# Variants of an antibody Fv designed against a Dictyoglomus ArsR-family regulator

The target is an ArsR-family transcriptional regulator from Dictyoglomus.

Target sequence: MSMENKKKLSMEECEALSDIFKSLSSYVRIHILCALSDGEKSAGEIAKIINASFANTSQNLKDLYNLGLLKKRRVGQFVYYSLADDSVLELLELVRKIRFKATKS

Starting Fv, numbered sequentially along the heavy (H:) and light (L:) chains: VH: QVQLVQSGAEVKKPGASVKVSCKAFGYRFAAHDIHWVRQAPGQGLEWVGWIRTFIGRTRYAQKFQGRVTMTRDTSISTAYMELSRLRSDDTAVYYCARLPGLLFGRLDSWGQGTMVTVSS VL: DIQMTQSPSSVSASVGDRVTIACQASQYIYDYVNWYQQRPGKAPQLLIYAADTLESGVPSRFSGSGSGTDFTLTINSLQPEDFATYYCQQTYHQSFTFGGGTKLEIK

The two are predicted to dock like this:
Amino acid sequence: MSMENKKKLSMEECEALSDIFKSLSSYVRIHILCALSDGEKSAGEIAKIINASFANTSQNLKDLYNLGLLKKRRVGQFVYYSLADDSVLELLELVRKIRFKATKS
Amino acid sequence: QVQLVQSGAEVKKPGASVKVSCKAFGYRFAAHDIHWVRQAPGQGLEWVGWIRTFIGRTRYAQKFQGRVTMTRDTSISTAYMELSRLRSDDTAVYYCARLPGLLFGRLDSWGQGTMVTVSS
Amino acid sequence: DIQMTQSPSSVSASVGDRVTIACQASQYIYDYVNWYQQRPGKAPQLLIYAADTLESGVPSRFSGSGSGTDFTLTINSLQPEDFATYYCQQTYHQSFTFGGGTKLEIK
Repeated sequence: MSMENKKKLSMEECEALSDIFKSLSSYVRIHILCALSDGEKSAGEIAKIINASFANTSQNLKDLYNLGLLKKRRVGQFVYYSLADDSVLELLELVRKIRFKATKS
Repeated sequence: QVQLVQSGAEVKKPGASVKVSCKAFGYRFAAHDIHWVRQAPGQGLEWVGWIRTFIGRTRYAQKFQGRVTMTRDTSISTAYMELSRLRSDDTAVYYCARLPGLLFGRLDSWGQGTMVTVSS
Repeated sequence: DIQMTQSPSSVSASVGDRVTIACQASQYIYDYVNWYQQRPGKAPQLLIYAADTLESGVPSRFSGSGSGTDFTLTINSLQPEDFATYYCQQTYHQSFTFGGGTKLEIK
């Protein structure tokens, strides 16, 4: 695909990536993604895992969903969240690999 | 199916403001940017600006700095462009268009356009 | 801002002809050029992105080429429905800019 062969990002693409990474730089948002790494959870379950208020957790879940990083499933009055696909986990793992290599040099 | 539906035509006097809406259907609104492009009668396309729908951050063309405000409401999948201190040369069709992801700035879906006429 | 100089401003051609439209950027933009078709009274439609990649559903008679500062759109075997105005657009800089347009008239 043409994207796979591209060697340089445009200035606009760099700015868009910067905005995406800035949106992910929140400790609470990273913690939510980690909590969902082993499966779907309700907002209440997530709030307990990350030790945050339900309101704060719910707002961050909405924002992550709007970013396209989560999907949701409604069962009655409960909403369950999961990672949108495997690419979210792959991103987190790549960051860990980069940091591991840096600590060995 | 991706669709952008814009508000209806507006007639304004010089010095007034106009707010055009753009409602998105068929995709996750906050996952993709909205651009605004205008076209004066018989003229070419002119980029006005964009809004990052997920965070509300904006960038405007230099000539519109200080007169344009772009906002969005993710709860109703709607983007807005407000242009103030209107003058006759702001008469144009105003389009909203979607930029999906990080895909080369390709504006792949366009609204039907909103005619804004500024006359004394 | 990056200026996009598009030429010619208009062209007349017959059905079956090959038409080439040029676009020149004021600075190096790699392959960050898109091409749009606008039929009278309609919104623009994307034809080509990244200089040479055809958007899904666009007929194969359309092609794009170029890199750096000089770009072309080619229409092979012109059809009656290709009567429209064509715009190039740079997307390298954060402030997108369009060329002035080329009106294609069919004889």

Every structure and every effect on binding described here is a computed prediction rather than a measurement.

## CDR-L3, CDR-H2 and their neighbouring loops

Mutant 1 carries the edit L:Y92R. In the starting design, which is the first template, L:Tyr92 lies against target Ser10 and Met11, and its backbone hydrogen-bonds to that of target Met11 and Glu12. Under this edit, the interface is predicted to become much weaker, and the template is kept. The mutant cannot be placed reliably on the target, so its contacts are unknown. One possibility is that a positive charge is unwelcome so close to target Lys8.

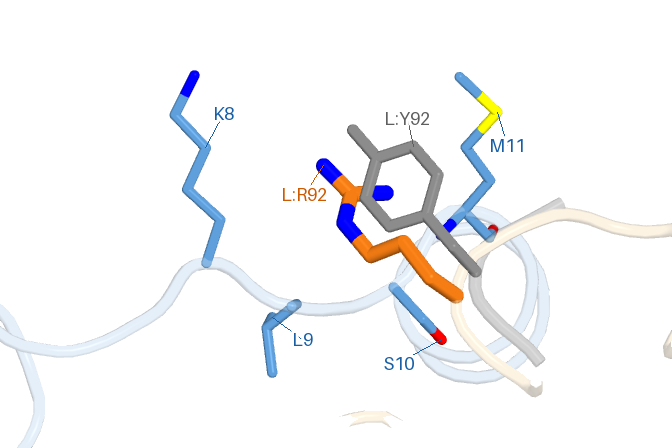
L:Y92R beside target Lys8, Ser10 and Met11, with the old side chain in gray, the new one in orange and target residues in blue. Each close-up shows one of several predicted models, with close polar atoms joined by dashes; the discussion ignores those that don't recur across predictions.

Mutant 2 carries H:R52K. H:Arg52, in CDR-H2, forms salt bridges with target Glu12 and Asp19 and rests on target Ala16. For the modelled complex, this is a strongly affinity-reducing change, and it is dropped. No dependable binding geometry emerges. Since lysine keeps the charge, the site probably needs the reach and the broad guanidinium group of arginine to span acids about two helical turns apart.

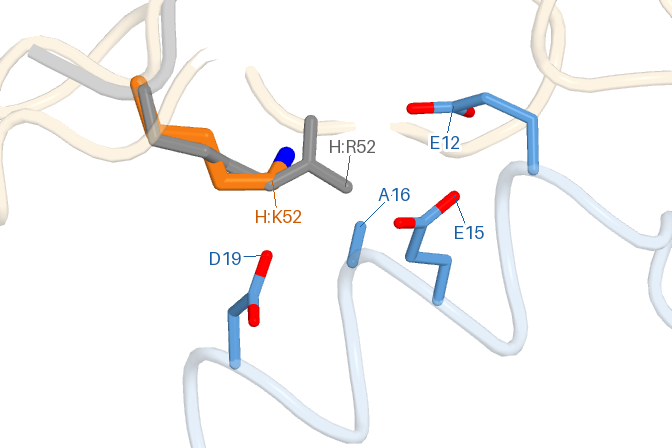
H:R52K laid onto the template's pose, with target Glu12, Glu15, Ala16 and Asp19.

Mutant 3 carries H:F54I in the same loop, where the ring of H:Phe54 contacts target Asp19, Ile20 and Leu67. The edit appears to impair predicted binding and is not kept. The position of the isoleucine is uncertain. It is also hydrophobic, but its shorter, branched side chain may cover this patch less well than a flat ring.

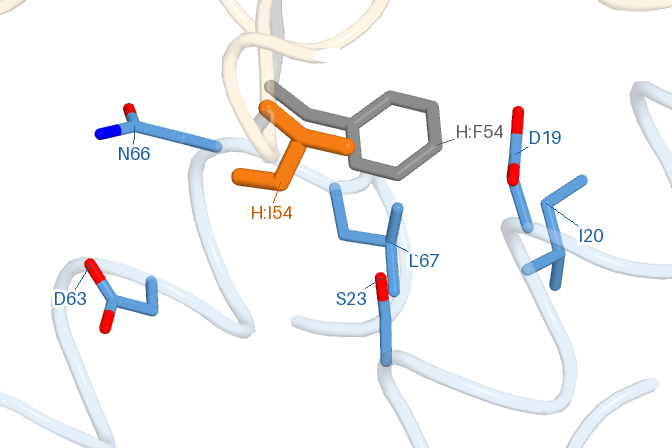
H:F54I with target Asp19, Ile20, Asn66 and Leu67.

Mutant 4 combines H:A30S with L:Y32W. H:Ala30, in CDR-H1, touches target Asn66. L:Tyr32, in CDR-L1, lies along target Leu9, Ser10 and Glu13, and hydrogen-bonds to target Glu13 and to the backbone of target Lys8 and Ser10. Grafting the pair onto the template loosens its predicted grip, so neither edit is retained. The complex is too uncertain to read contacts from. Tryptophan lacks the tyrosine hydroxyl, which makes lost hydrogen bonds a plausible cause, although the edits are not tested separately.

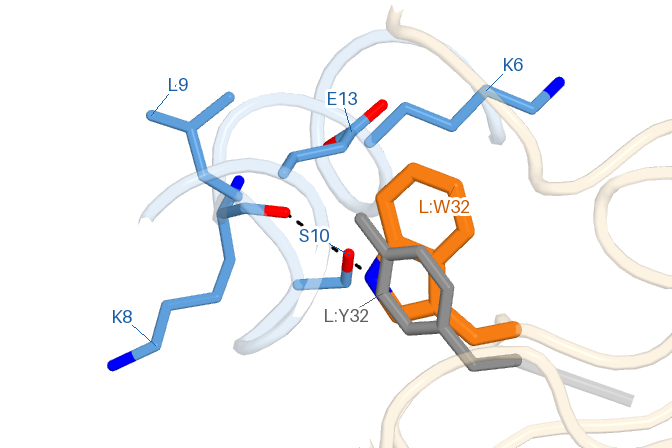
L:Y32W with target Lys8, Leu9, Ser10 and Glu13.

## CDR-H3 and the surrounding contacts

Mutant 5 carries H:F104R. H:Phe104, in CDR-H3, hydrogen-bonds through its backbone to target Glu13. With this edit, the interface is expected to become stronger, and the mutant becomes the template. H:Arg104 keeps the backbone bond, while nearby H:Leu102 shifts from target Ala16 to Glu13. The arginine forms no salt bridge, so the contacts do not clearly explain the gain. General attraction to this acidic part of the target may contribute.

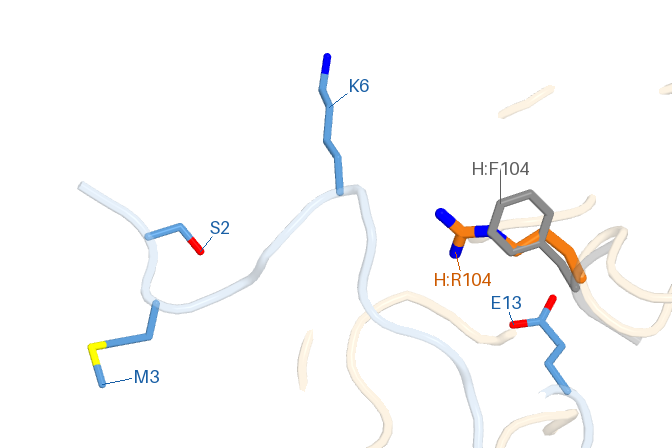
H:F104R with target Ser2, Met3, Lys6 and Glu13.

Mutant 6 pairs H:I55N with L:F96L. H:Ile55 sits against target Asp19, and L:Phe96 against target Glu12. In complex with the target, the variant is computed to have reduced affinity, and it is set aside. It yields no trustworthy arrangement of the chains. Both edits remove nonpolar surface next to the target helix, so either could weaken the packing.

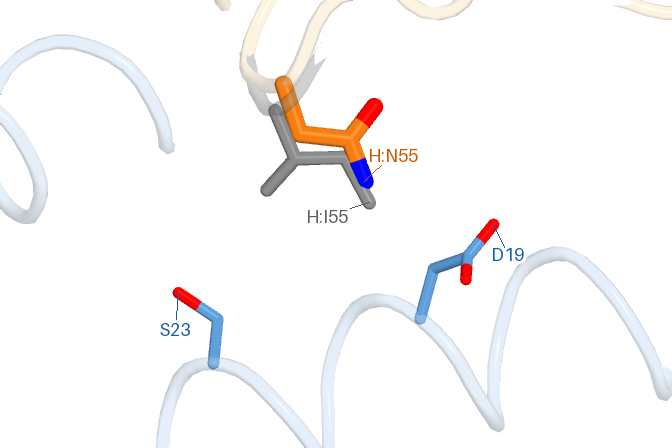
H:I55N with target Asp19 and Ser23.

Mutant 7 carries H:R28N. H:Arg28, in CDR-H1, leans on target Tyr65 and hydrogen-bonds to the backbone of target Tyr65 and Leu70. The edit appears to have essentially no effect on predicted binding, and the template keeps its arginine. H:Asn28 loses the hydrogen bonds and only grazes target Tyr65. Those bonds may be worth little on balance, perhaps because water can satisfy the same groups.

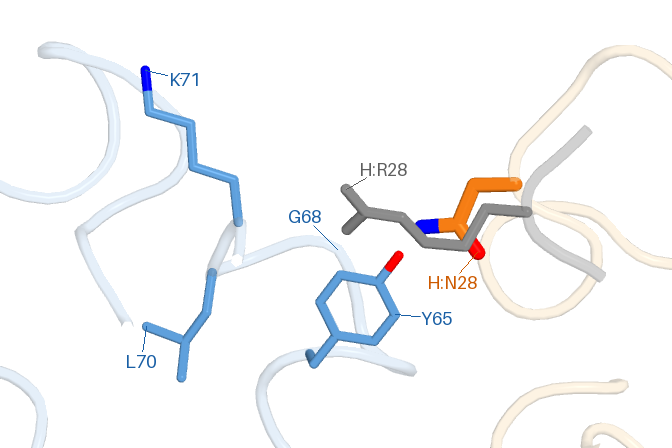
H:R28N with target Tyr65, Gly68 and Leu70.

Mutant 8 combines H:R52K with H:F54N. These replace the arginine that bridges target Glu12 and Asp19 and the ring that covers target Asp19, Ile20 and Leu67. Adding both to the template greatly loosens its modelled grip, and they are discarded. No reliable contacts can be assigned. The result agrees with mutant 2, where H:R52K alone is very costly, so the share due to the small, polar asparagine is unknown.

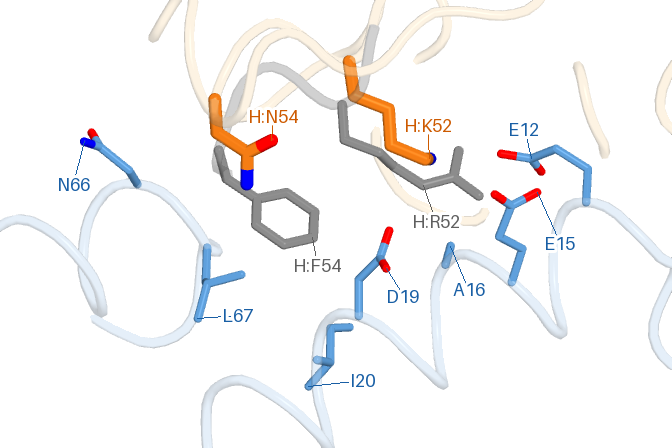
H:R52K and H:F54N with target Glu12, Asp19, Ile20 and Leu67.

Mutant 9 joins H:R52S to L:Q94L. H:Arg52 pairs with target Glu12 and Asp19, while L:Gln94, in CDR-L3, contacts target Met11 and Glu15. Under these edits, the interface is predicted to become far weaker, and the template stands. The binding mode is unresolved. Serine has neither the charge nor the length to replace the arginine, which is a likely explanation, though the leucine may also contribute.

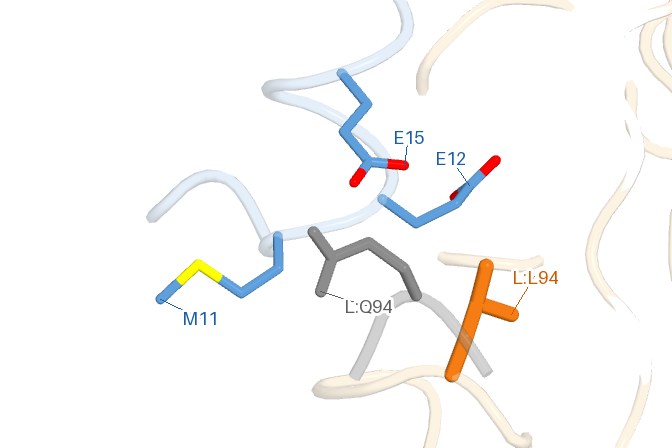
L:Q94L with target Met11, Glu12 and Glu15.

Mutant 10 combines H:A31V with H:L99R. H:Ala31, in CDR-H1, only brushes target Asn66, and H:Leu99, in CDR-H3, makes no consistent contact with the target. For the modelled complex, this is a strongly affinity-enhancing change, and both edits join H:F104R in the template. H:Arg99 forms a salt bridge with target Glu12, and H:Val31 lightly touches target Asn66, Leu67 and Gly68. H:Leu102 moves from target Glu13 to Ile20, and H:Leu103 now meets target Glu13. The arginine may help offset H:Asp33, whose like charge lies near target Glu12 in the starting design, and the valine may fill space that alanine leaves open. Neither edit can be credited alone.

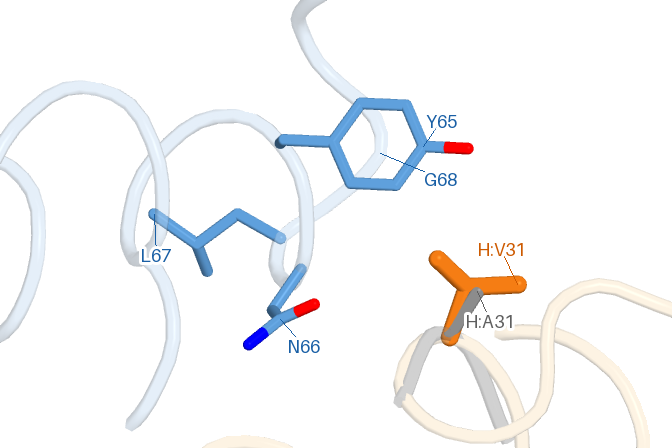
H:A31V with target Tyr65, Asn66, Leu67 and Gly68.

## The surface around target Asp19 and Asn66

Mutant 11 pairs H:A30S with H:F54Y. H:Ala30 touches target Asn66, and H:Phe54 now contacts target Asp19, Ile20, Asn66 and Leu67. The pair appears to leave predicted binding about the same and is not adopted. Both positions keep their packing. H:Ser30 adds a hydrogen bond to the backbone of target Asn66, and H:Tyr54 bonds to the backbone of target Asp19 and Ile20. The new bonds may only repay the cost of stripping water from the hydroxyls.

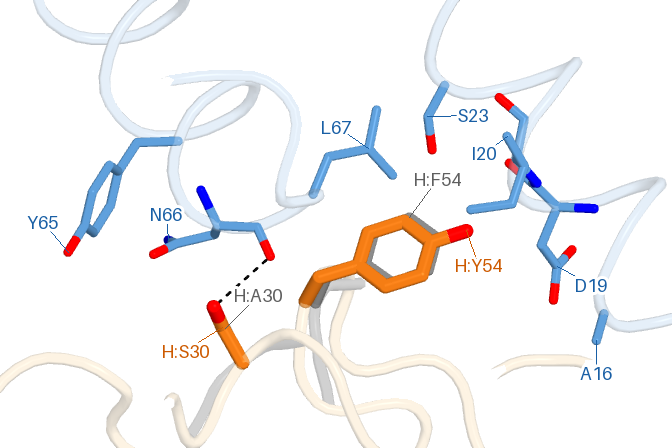
H:F54Y and H:A30S with target Asp19, Ile20, Asn66 and Leu67.

Mutant 12 combines H:F54M with L:A50E. H:Phe54 covers the patch just described, whereas L:Ala50, in CDR-L2, has no stable contact with the target. Grafting these edits onto the template loosens its computed grip, and they are not kept. H:Met54 still reaches target Asp19, Ile20 and Leu67 but loses Asn66. L:Glu50 forms a salt bridge with target Lys7, as does L:Asp31, and L:Tyr32 packs against that lysine. However, L:Glu50 also lies close to target Glu13. Repulsion there, the loss of the rigid ring, or both may outweigh the added contacts.

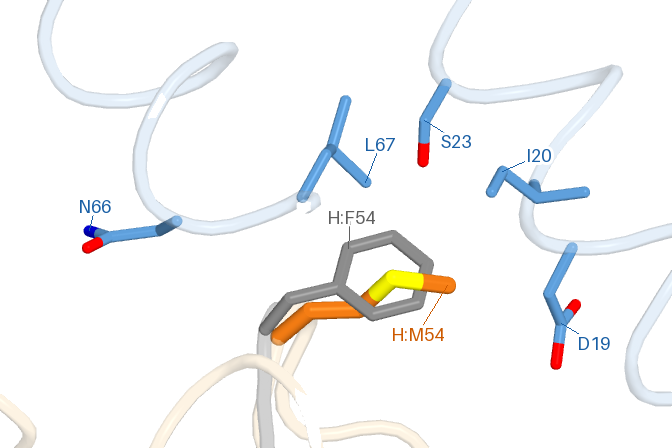
H:F54M with target Asp19, Ile20, Asn66 and Leu67.

Mutant 13 carries H:R57G. H:Arg57, in CDR-H2, lies against target Glu15 and forms salt bridges with it and with target Asp19. Under this edit, the interface is expected to weaken, so the arginine stays. Glycine makes no lasting contact. In addition, H:Arg52 loses its bridge to target Glu12 and its packing against target Asp19, and H:Phe54 leaves target Asn66. H:Arg57 therefore seems both to complement the acidic helix and to steady its own loop.

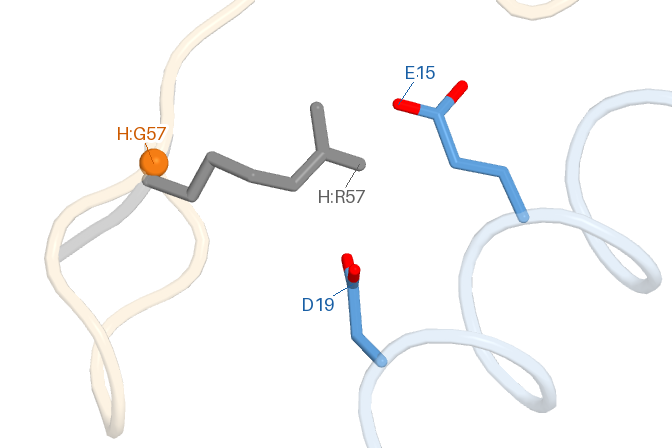
H:R57G with target Glu15 and Asp19.

Mutant 14 carries H:V31N. H:Val31 makes glancing contact with target Asn66, Leu67 and Gly68. For the bound Fv, this is predicted to be a strongly affinity-reducing change, and valine is retained. H:Asn31 still skims target Leu67 and Gly68, while H:Phe54 loses contact with target Asn66. Such small shifts do not account for so large an effect. A polar amide may be costly to bury here without a hydrogen-bond partner.

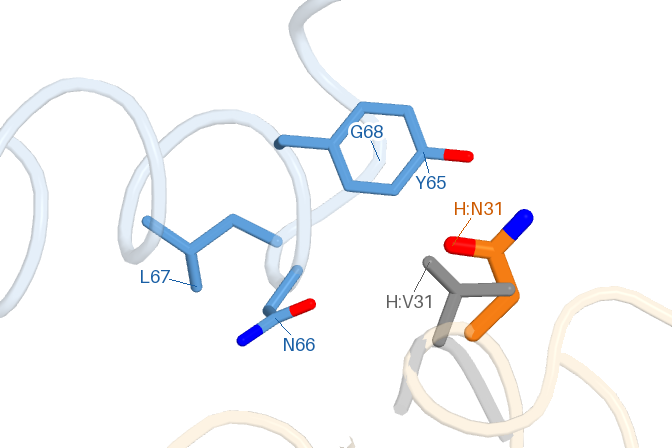
H:V31N with target Tyr65, Asn66, Leu67 and Gly68.

Mutant 15 pairs H:F54Y with L:Q94V. H:Phe54 rests on target Asp19, Ile20, Asn66 and Leu67. In this template, L:Gln94 contacts target Met11, Glu12 and Glu15 and hydrogen-bonds to the last. The edits appear to make little difference to modelled binding, and the template is unchanged. H:Tyr54 again bonds to the backbone of target Asp19 and Ile20, though it no longer packs against the latter. L:Val94 keeps contact with target Met11 and Glu15 without the hydrogen bond. That bond seems dispensable, unless the tyrosine is compensating for it.

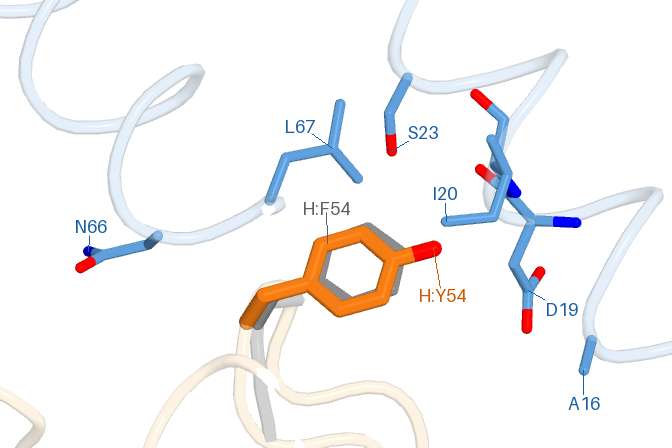
H:F54Y with target Asp19, Ile20, Asn66 and Leu67.

## The loop and helix from target Lys8 to Asp19

Mutant 16 combines H:I55L with L:Y92E. H:Ile55 touches target Asp19, while L:Tyr92 lies on target Ser10 and Met11 and bonds backbone to backbone with target Met11 and Glu12. Placing both edits on the template leaves its predicted grip essentially unchanged, and neither is carried forward. H:Leu55 still touches target Asp19. L:Glu92 keeps the backbone bonds and the contact with target Ser10, and trades packing against target Met11 for a salt bridge with target Lys8. Elsewhere, H:Arg52 loses its bridge to target Glu12 and its packing against target Asp19, and H:Leu103 leaves target Glu13. The gains and losses may roughly cancel.

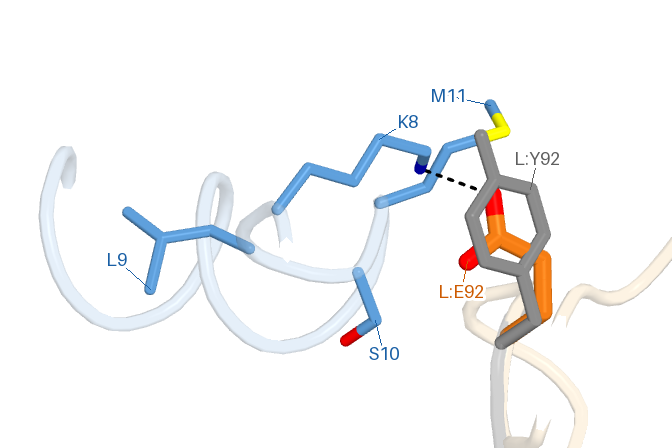
L:Y92E with target Lys8, Ser10 and Met11.

Mutant 17 carries H:G105K. H:Gly105, in CDR-H3, is just within reach of target Glu12 and Glu13. With this edit, the interface is computed to become much weaker, and glycine is kept. The prediction does not settle on a bound arrangement. Although lysine would complement the nearby acids, there is probably no room for it, or the loop may need a backbone shape that glycine adopts more easily.

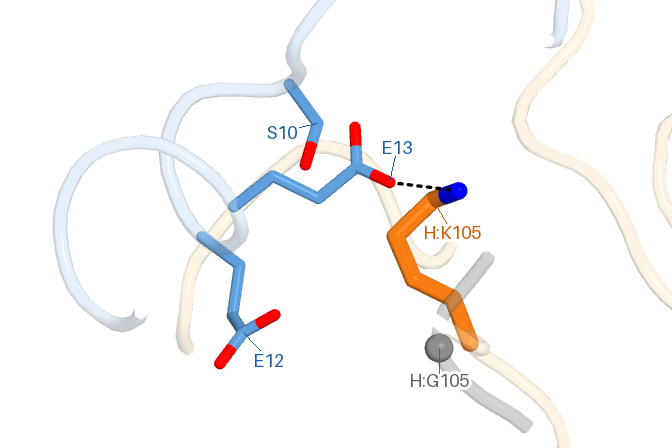
H:G105K with target Ser10, Glu12 and Glu13.

Mutant 18 applies L:Y92R to the current template, in which L:Tyr92 still contacts target Ser10 and Met11 and bonds to the backbone of target Met11 and Glu12. For the modelled complex, this is an affinity-reducing change, and it is rejected. Unlike in mutant 1, the contacts can be read. L:Arg92 keeps the packing and the bond to target Met11 but loses the bond to target Glu12. H:Leu102, L:Tyr32 and L:Gln94 also lose their packing against target Ile20, Glu13 and Glu12, respectively. Since glutamate is tolerated here in mutant 16, repulsion from target Lys8 is a more likely cause than the missing ring.

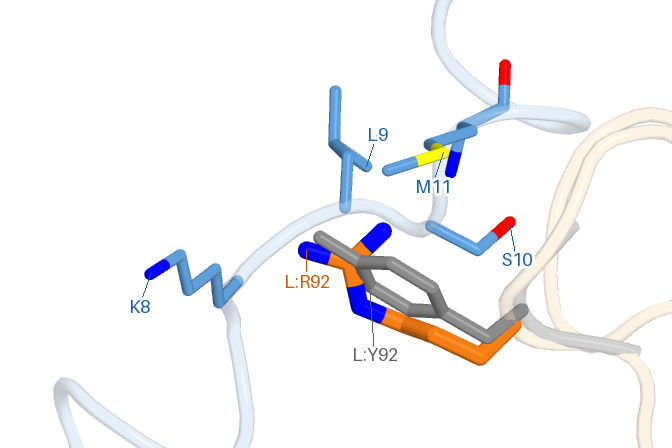
L:Y92R with target Lys8, Leu9, Ser10 and Met11.

## The interface as a whole

The highest-ranked design is mutant 10, which differs from the start by H:A31V, H:L99R and H:F104R. It is predicted to bind far better than the starting Fv, and its interface is modelled with moderate confidence.

Final Fv: VH: QVQLVQSGAEVKKPGASVKVSCKAFGYRFAVHDIHWVRQAPGQGLEWVGWIRTFIGRTRYAQKFQGRVTMTRDTSISTAYMELSRLRSDDTAVYYCARRPGLLRGRLDSWGQGTMVTVSS VL: DIQMTQSPSSVSASVGDRVTIACQASQYIYDYVNWYQQRPGKAPQLLIYAADTLESGVPSRFSGSGSGTDFTLTINSLQPEDFATYYCQQTYHQSFTFGGGTKLEIK

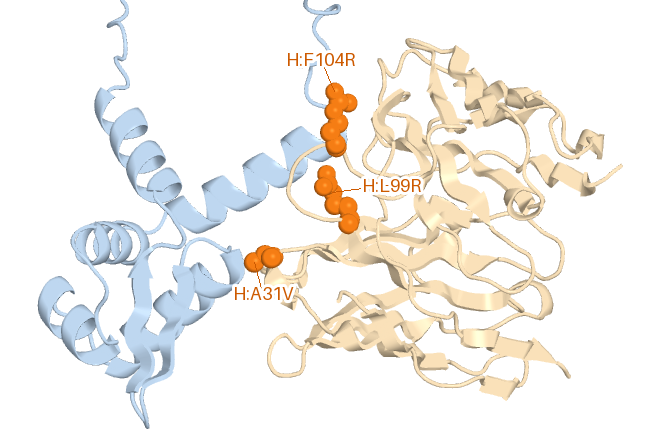
The whole final complex, with the target in pale blue, the binder in pale orange and the side chains that differ from the start as orange spheres.

The predictions favor a binder that meets the target's acidic helix with arginines. H:Arg52, H:Arg57, H:Arg59 and H:Arg99 together engage target Glu12, Glu15 and Asp19, and lysine is no substitute at H:52. Arginine is also preferred to phenylalanine at H:104, beside target Glu13. The adjoining patch of target Ile20, Asn66 and Leu67 favors an aromatic ring at H:54, either phenylalanine or tyrosine, and a small nonpolar residue such as valine at H:31, with H:Leu102 adding to the packing.

On the light chain, the favored designs keep L:Tyr32 against target Ser10 and Glu13, and keep the backbone of L:92 bonded to the start of the helix. H:28 tolerates asparagine. Within the pairs tested, serine at H:30, leucine at H:55, glutamate at L:92 and valine at L:94 are also accepted, with no predicted gain.

The predictions argue against arginine at L:92 near target Lys8, a long side chain in place of H:Gly105, asparagine at H:31, a nonaromatic residue at H:54, and the removal of H:Arg52 or H:Arg57. Positive charge is expected to help where it faces the acidic helix and has room to fit, and an added hydrogen bond or salt bridge does not by itself improve predicted binding.